Engineer: The target is a MORF/ORRM1/DAG-like MORF domain-containing protein from Eucalyptus grandis: MHWLVVMEGPEGDPTRDEIIDTYIKTVAQVVKSEEKARSKIYTVDTEPYYFAFGVNVFPKLAFKLAGLPRVRWVVVDAYLPLRKGCGAWKL

The starting design is a minibinder of 72 residues: MKERTFDSYEEAFEFAMEVAGTDFVVIEPESATEEEIRELFSAGPGYPPRTREIKAVLIVDGKKAKIIYPEQ

Here is the predicted structure of the unmutated complex.
């Protein structure tokens, strides 16, 4: 099942790669592996005010993500399947 | 608004799917202030596009969950 995870904005002025690394580390907290985390993230958004990513996980893991620090909201991705990976827009 | 409490997130998820389909947002209790919940119902999840109407908010606190949804 595909979920959009909305996070609080990062501190400072990080690069896109640093923001994506934050997303990977966030998912790795529940899947216990950065490699698995990378494989489950299918889209990222790193624009100002849109710190969000898409993750393909079972509802149990999505609920765990919703309880992590700096995660604001988790919602089912209703517009998914045509979205590309990094460099995301959705829309 | 109605509230319904569940002792497991699995039951809460099944009920959320019944009343809202995929149009529900999951948050933790710290994010579940009256103002934030009102914002979610009025403006949606804040991820573009904001064309999606949210029909329920699912608050997950460990094993327990609460669902807030409008009465029909």
């Amino acid at each position: 099942m595909h979920w959009l995870v909305v996070m609080e904005g990062p501190e400072g002025d990080p690069t896109r790669d640093e923001i994506i690394d934050t997303y990977i580390k966030t998912v790795a907290q529940v899947v216990k592996s950065e490699e698995k985390a990378r494989s489950k993230i299918y889209t990222v958004d790193t624009e100002p005010y849109y710190f969000a990513f898409g993750v393909n996980v079972f509802p149990k893991l999505a609920f765990k993500l919703a309880g992590l620090p700096r995660v604001r909201w988790v919602v089912v991705d209703a517009y998914l399947p045509l979205r590309k990976g990094c460099g995301a827009w959705k829309l | 608004m109605k509230e319904r409490t569940f002792d497991s997130y699995e039951e809460a998820f099944e009920f959320a799917m019944e009343v809202a389909g995929t149009d529900f947002v999951v948050i933790e209790p710290e994010s579940a202030t009256e103002e934030e919940i009102r914002e979610l119902f009025s403006a949606g999840p804040g991820y573009p596009p904001r064309t999606r109407e949210i029909k329920a908010v699912l608050i997950v606190d460990g094993k327990k969950a609460k669902i807030i949804y409008p009465e029909q």

Where do they meet?

Analyst: The site spans the target's strand residues W3 and W73 to V76, a helix bearing P59, K60 and F63, and nearby loops. The binder meets it mainly with its first helix, its second and third strands, and a long loop. All structures and binding outcomes here are computed predictions, not measurements.

Engineer: Is binding impaired by S to R at binder position 31?

Analyst: Not at all; it's predicted to be enhanced. The small loop serine only grazes the target's R72. Arginine lies against target residues E8 and R72, forms a salt bridge with E8 and hydrogen-bonds to the V71 backbone, so reach and charge probably both help. This mutant becomes the working design.

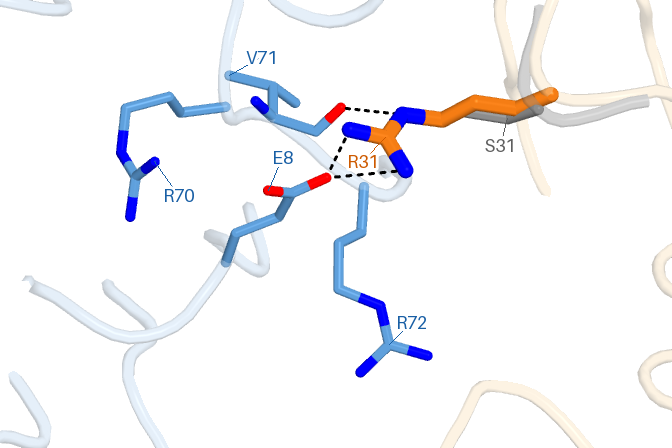
S to R at position 31 near target E8, V71 and R72, with the old side chain gray, the new one orange and target residues blue. In every panel, a dashed line is a polar contact in that particular model; the text follows the consensus of the predictions, so the two can differ.

Engineer: Is the mutant with F to E at position 13 a stronger binder?

Analyst: No, it's predicted to be far weaker. From the binder's first helix, F13 nestles among the target's M1, W3, P59 and F63. The mutant has no reliable modelled pose, but burying a charge in that hydrophobic patch is presumably costly.

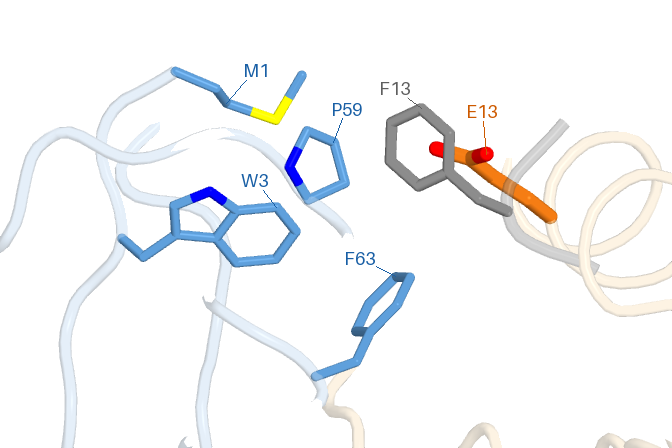
F to E at position 13, with target M1, W3, P59 and F63.

Engineer: Briefly: F to R at position 13 and binding?

Analyst: The prediction is a severe loss, again with no dependable placement of the binder. Since both charges fare badly, the likely problem is losing the nonpolar ring. F13 stays.

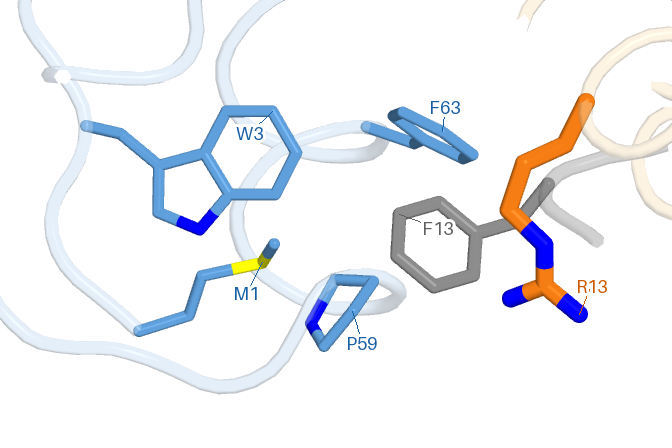
F to R at position 13, with target M1, W3, P59 and F63.

Engineer: What happens to binding with Y to F at position 9?

Analyst: It likely stays put. Either ring on this binder helix rests against the target's K60 and F63, suggesting that the hydroxyl adds little. The working design keeps tyrosine.

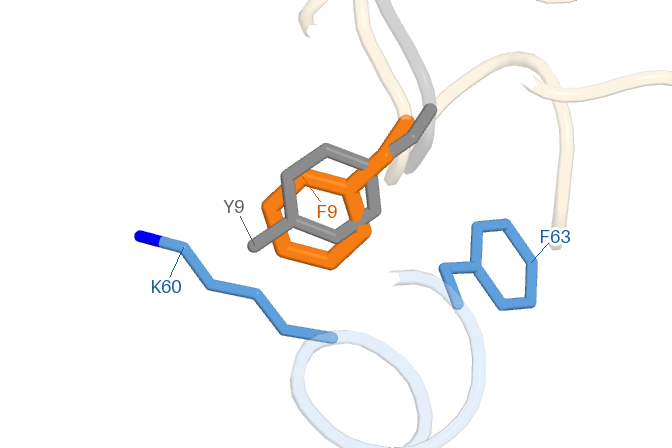
Y to F at position 9, beside target K60 and F63.

Engineer: Does T to F at position 22 tighten or loosen the complex?

Analyst: Neither; the modelled complex is about as tight. The loop threonine touches the target's V76, and phenylalanine also reaches its M1 and A78, while binder P49 loses contact with target Y50. The wider coverage brings no net gain, so threonine stays.

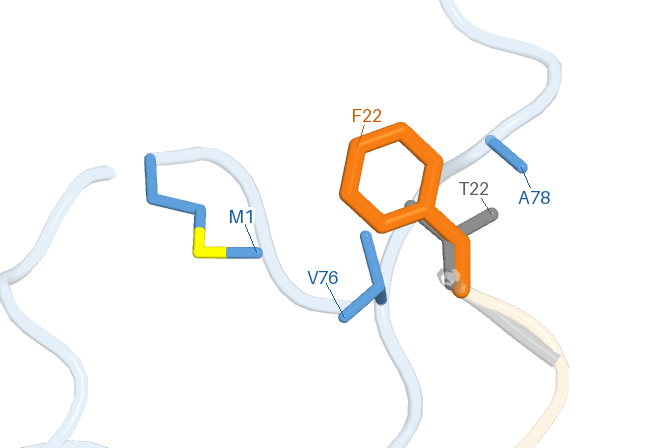
T to F at position 22, with target M1, V76 and A78.

Engineer: Is binding impaired by T to W at position 51?

Analyst: No, it's predicted to be preserved. Both residues merely brush the target's Y79, so the large ring apparently finds little to hold from this loop. Binder R52 gains contact with target A78, but the replacement is not kept.

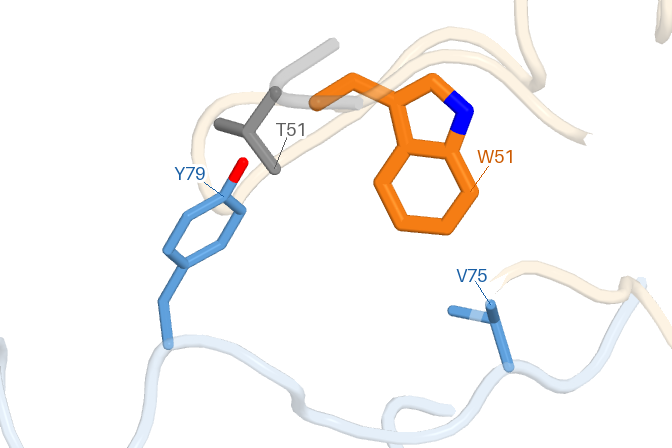
T to W at position 51, with target V75 and Y79.

Engineer: Does V to M at position 25 make a stronger binder?

Analyst: No, a weaker one is predicted. Both side chains extend from the binder's second strand onto the target's W73 and V75, so the contacts don't explain the drop. Valine, which is retained, may fit better because it is compact and branched near the backbone, a shape that suits strands.

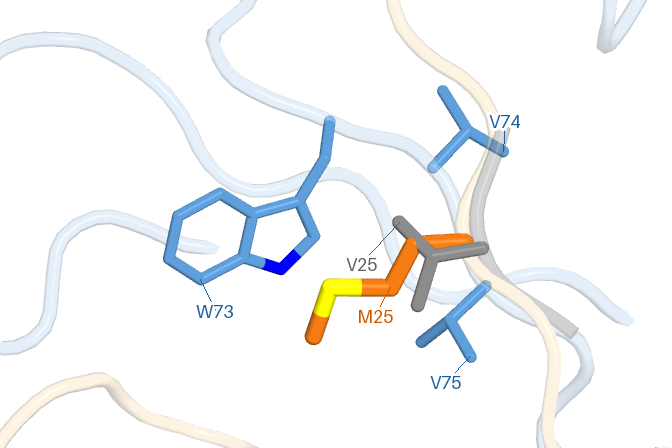
V to M at position 25, with target W73, V74 and V75.

Engineer: In brief, what does P to D at position 48 do to binding?

Analyst: No real effect is predicted. The loop proline leans on the target's Y50 and makes a backbone hydrogen bond to it, whereas aspartate only skims target L4 and Y50. Those proline contacts seem dispensable, though the working design is unchanged.

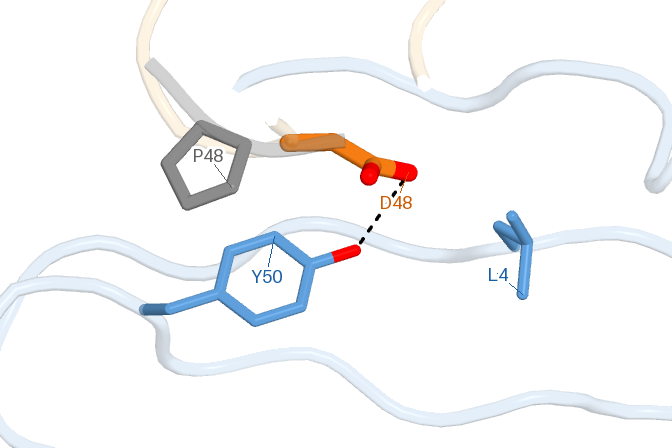
P to D at position 48, near target L4 and Y50.

Engineer: What happens to binding with E to R at position 28?

Analyst: It's predicted to go up sharply. Glutamate in this binder loop touches the target's G67. Arginine keeps that contact, adds target P69, and hydrogen-bonds to the backbone of L68, P69 and V71. It can donate hydrogen bonds to carbonyl oxygens, which glutamate cannot, and that plausibly explains the gain. Meanwhile, binder R31 shifts its hydrogen bond from target V71 to R72. R28 joins R31 in the working design.

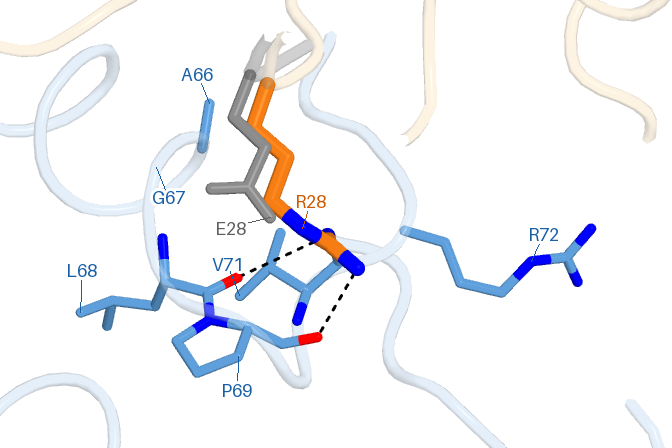
E to R at position 28, with target G67, L68, P69 and V71.

Engineer: Does P to D at position 45 tighten or loosen the modelled complex?

Analyst: Neither, appreciably. This loop proline sits against the target's W73 and makes a backbone hydrogen bond to it, while aspartate has no lasting contact. Binder L40 comes to rest on that same tryptophan, perhaps compensating. Proline stays.

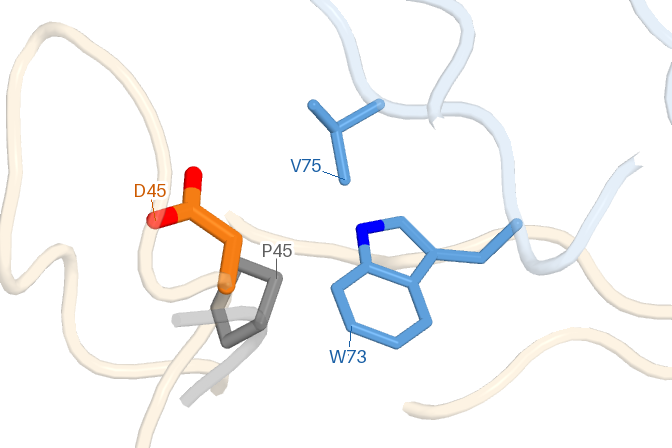
P to D at position 45, with target W73 and V75.

Engineer: Is binding impaired by R to L at position 31?

Analyst: No, predicted binding holds. Leucine still touches the target's R72, but gives up the hydrogen bond to its backbone and the salt bridge with target E8. Binder R28 now pairs with E8, which may cover the loss. The working design retains R31.

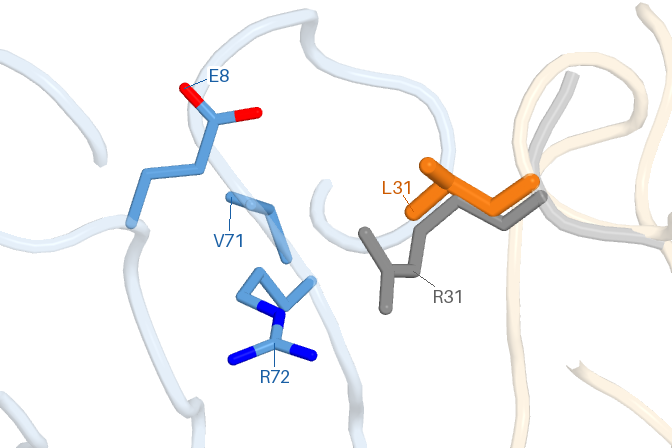
R to L at position 31, with target E8, V71 and R72.

Engineer: Is the mutant with I to H at position 27 a stronger binder?

Analyst: No, it's expected to be much weaker. Both residues meet the target's W73 from the second strand, but with histidine, binder Y47 loses that tryptophan and binder R31 loses its packing and hydrogen bond with target R72. A more polar, flat ring may fit poorly and unsettle its neighbours. Isoleucine stays.

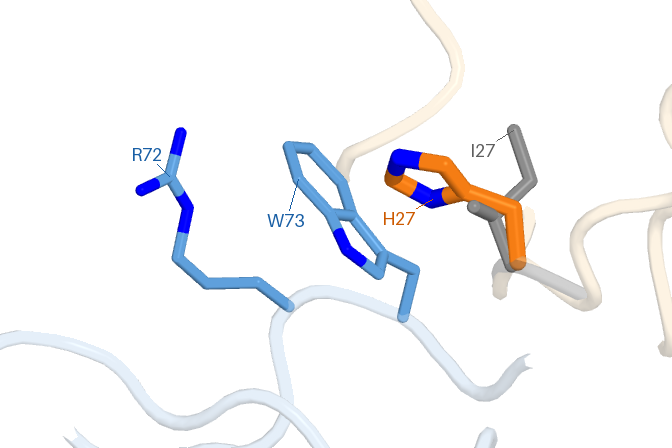
I to H at position 27, beside target R72 and W73.

Engineer: Briefly: L to V at position 58 and binding?

Analyst: It improves predicted binding. Either residue on the binder's third strand touches the target's F63. With valine, binder Y9, F24 and P45 gain contacts with target K64, F63 and V75 respectively, although binder V26 stops packing against target V74. The smaller side chain may let the surrounding surfaces settle together. V58 enters the working design.

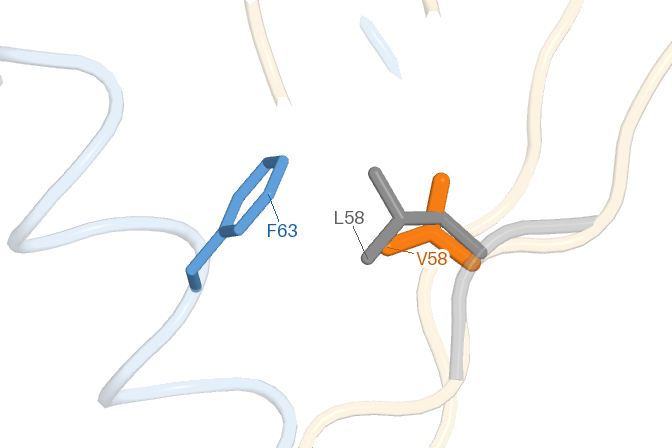
L to V at position 58, beside target F63.

Engineer: What happens to binding with R to W at position 31?

Analyst: It likely stays level. Tryptophan lies against the target's E8 and R72 without arginine's polar bonds. Salt bridges appear from binder R28 to target E8 and from binder E36 to target R72, while R28 lets go of target P69. These exchanges may cancel out, and the replacement is not carried forward.

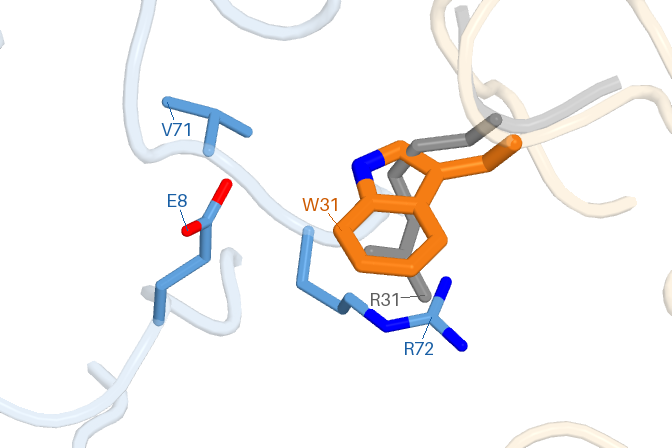
R to W at position 31, with target E8, V71 and R72.

Engineer: Does V to W at position 25 tighten or loosen the complex?

Analyst: It loosens the modelled complex. Tryptophan still contacts the target's W73 and V75, but the binder's long loop suffers: P45 loses target V75, Y47 loses packing with target D45, and R52 loses its hydrogen bond to the target's V76 backbone. As with methionine, a larger side chain seems a poor fit, so valine stays.

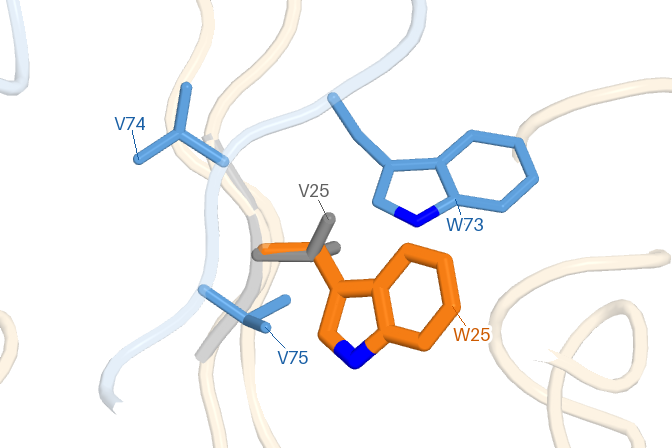
V to W at position 25, with target W73, V74 and V75.

Engineer: Is binding impaired by P to V at position 45?

Analyst: No, it's preserved in the prediction. Proline touches the target's W73 and V75, and valine keeps only W73. Together with the aspartate result, this suggests a tolerant position. The working design keeps proline.

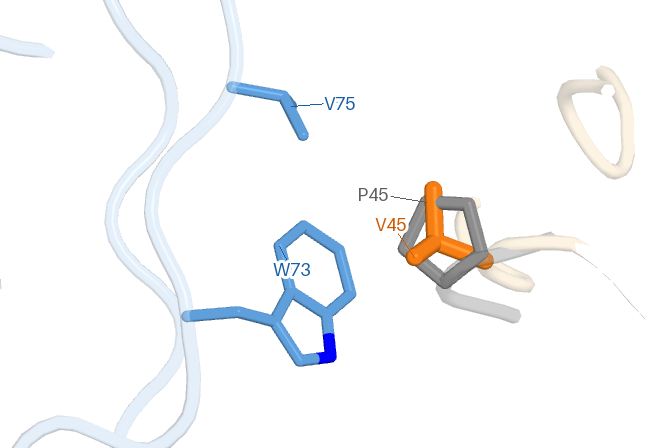
P to V at position 45, with target W73 and V75.

Engineer: Does R to Y at position 28 make a stronger binder?

Analyst: No, computed binding is far weaker. Tyrosine touches the target's G67 but loses the contact with P69 and the hydrogen bonds to the P69 and V71 backbone. That supports the idea that arginine's value lies in bonding to this target loop, and R28 stays.

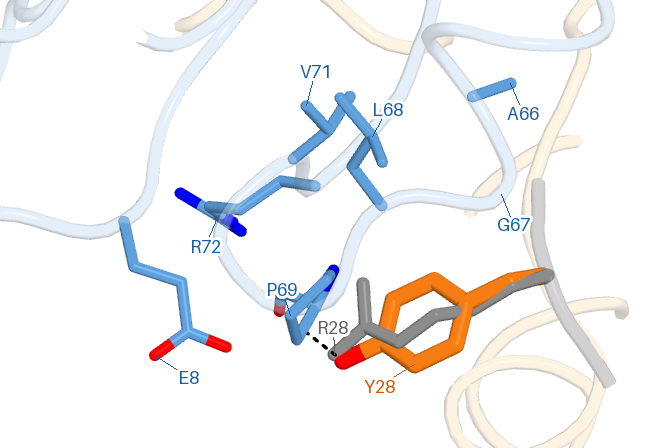
R to Y at position 28, with target G67, P69 and V71.

Engineer: Which design comes out best overall?

Analyst: The one combining S to R at position 31, E to R at position 28 and L to V at position 58. It has a confidently modelled interface and is predicted to bind far better than the start: MKERTFDSYEEAFEFAMEVAGTDFVVIRPERATEEEIRELFSAGPGYPPRTREIKAVVIVDGKKAKIIYPEQ

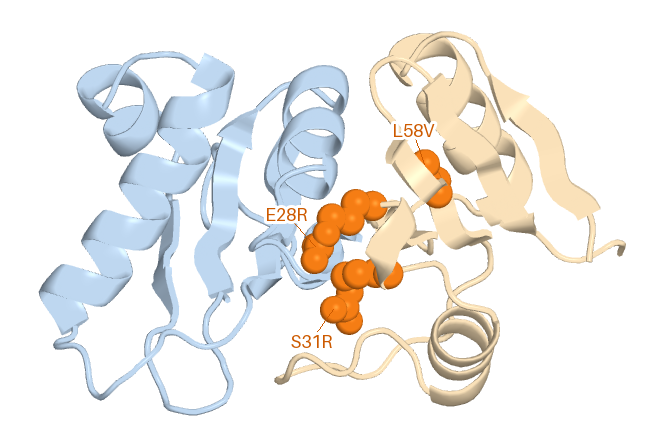
The final complex, with the target pale blue, the binder pale orange and side chains that differ from the start as orange spheres.

Engineer: So what does this target want from a binder?

Analyst: The predictions favor a closely fitted hydrophobic centre around the backbone hydrogen bond between binder V26 and target V74. That means a nonpolar ring at binder position 13 for the patch around target W3 and F63, branched aliphatic residues at 25 and 27 against target W73, and valine over leucine at 58. At the edge, they favor arginine at 28 to bond with the target's loop backbone. Arginine also beats serine at 31, though with R28 present, leucine or tryptophan does about as well.

Binder positions 9, 22, 45, 48 and 51 accept the replacements tried without benefit. The predictions argue against charge at 13, extra bulk at 25, histidine at 27, and glutamate or tyrosine at 28.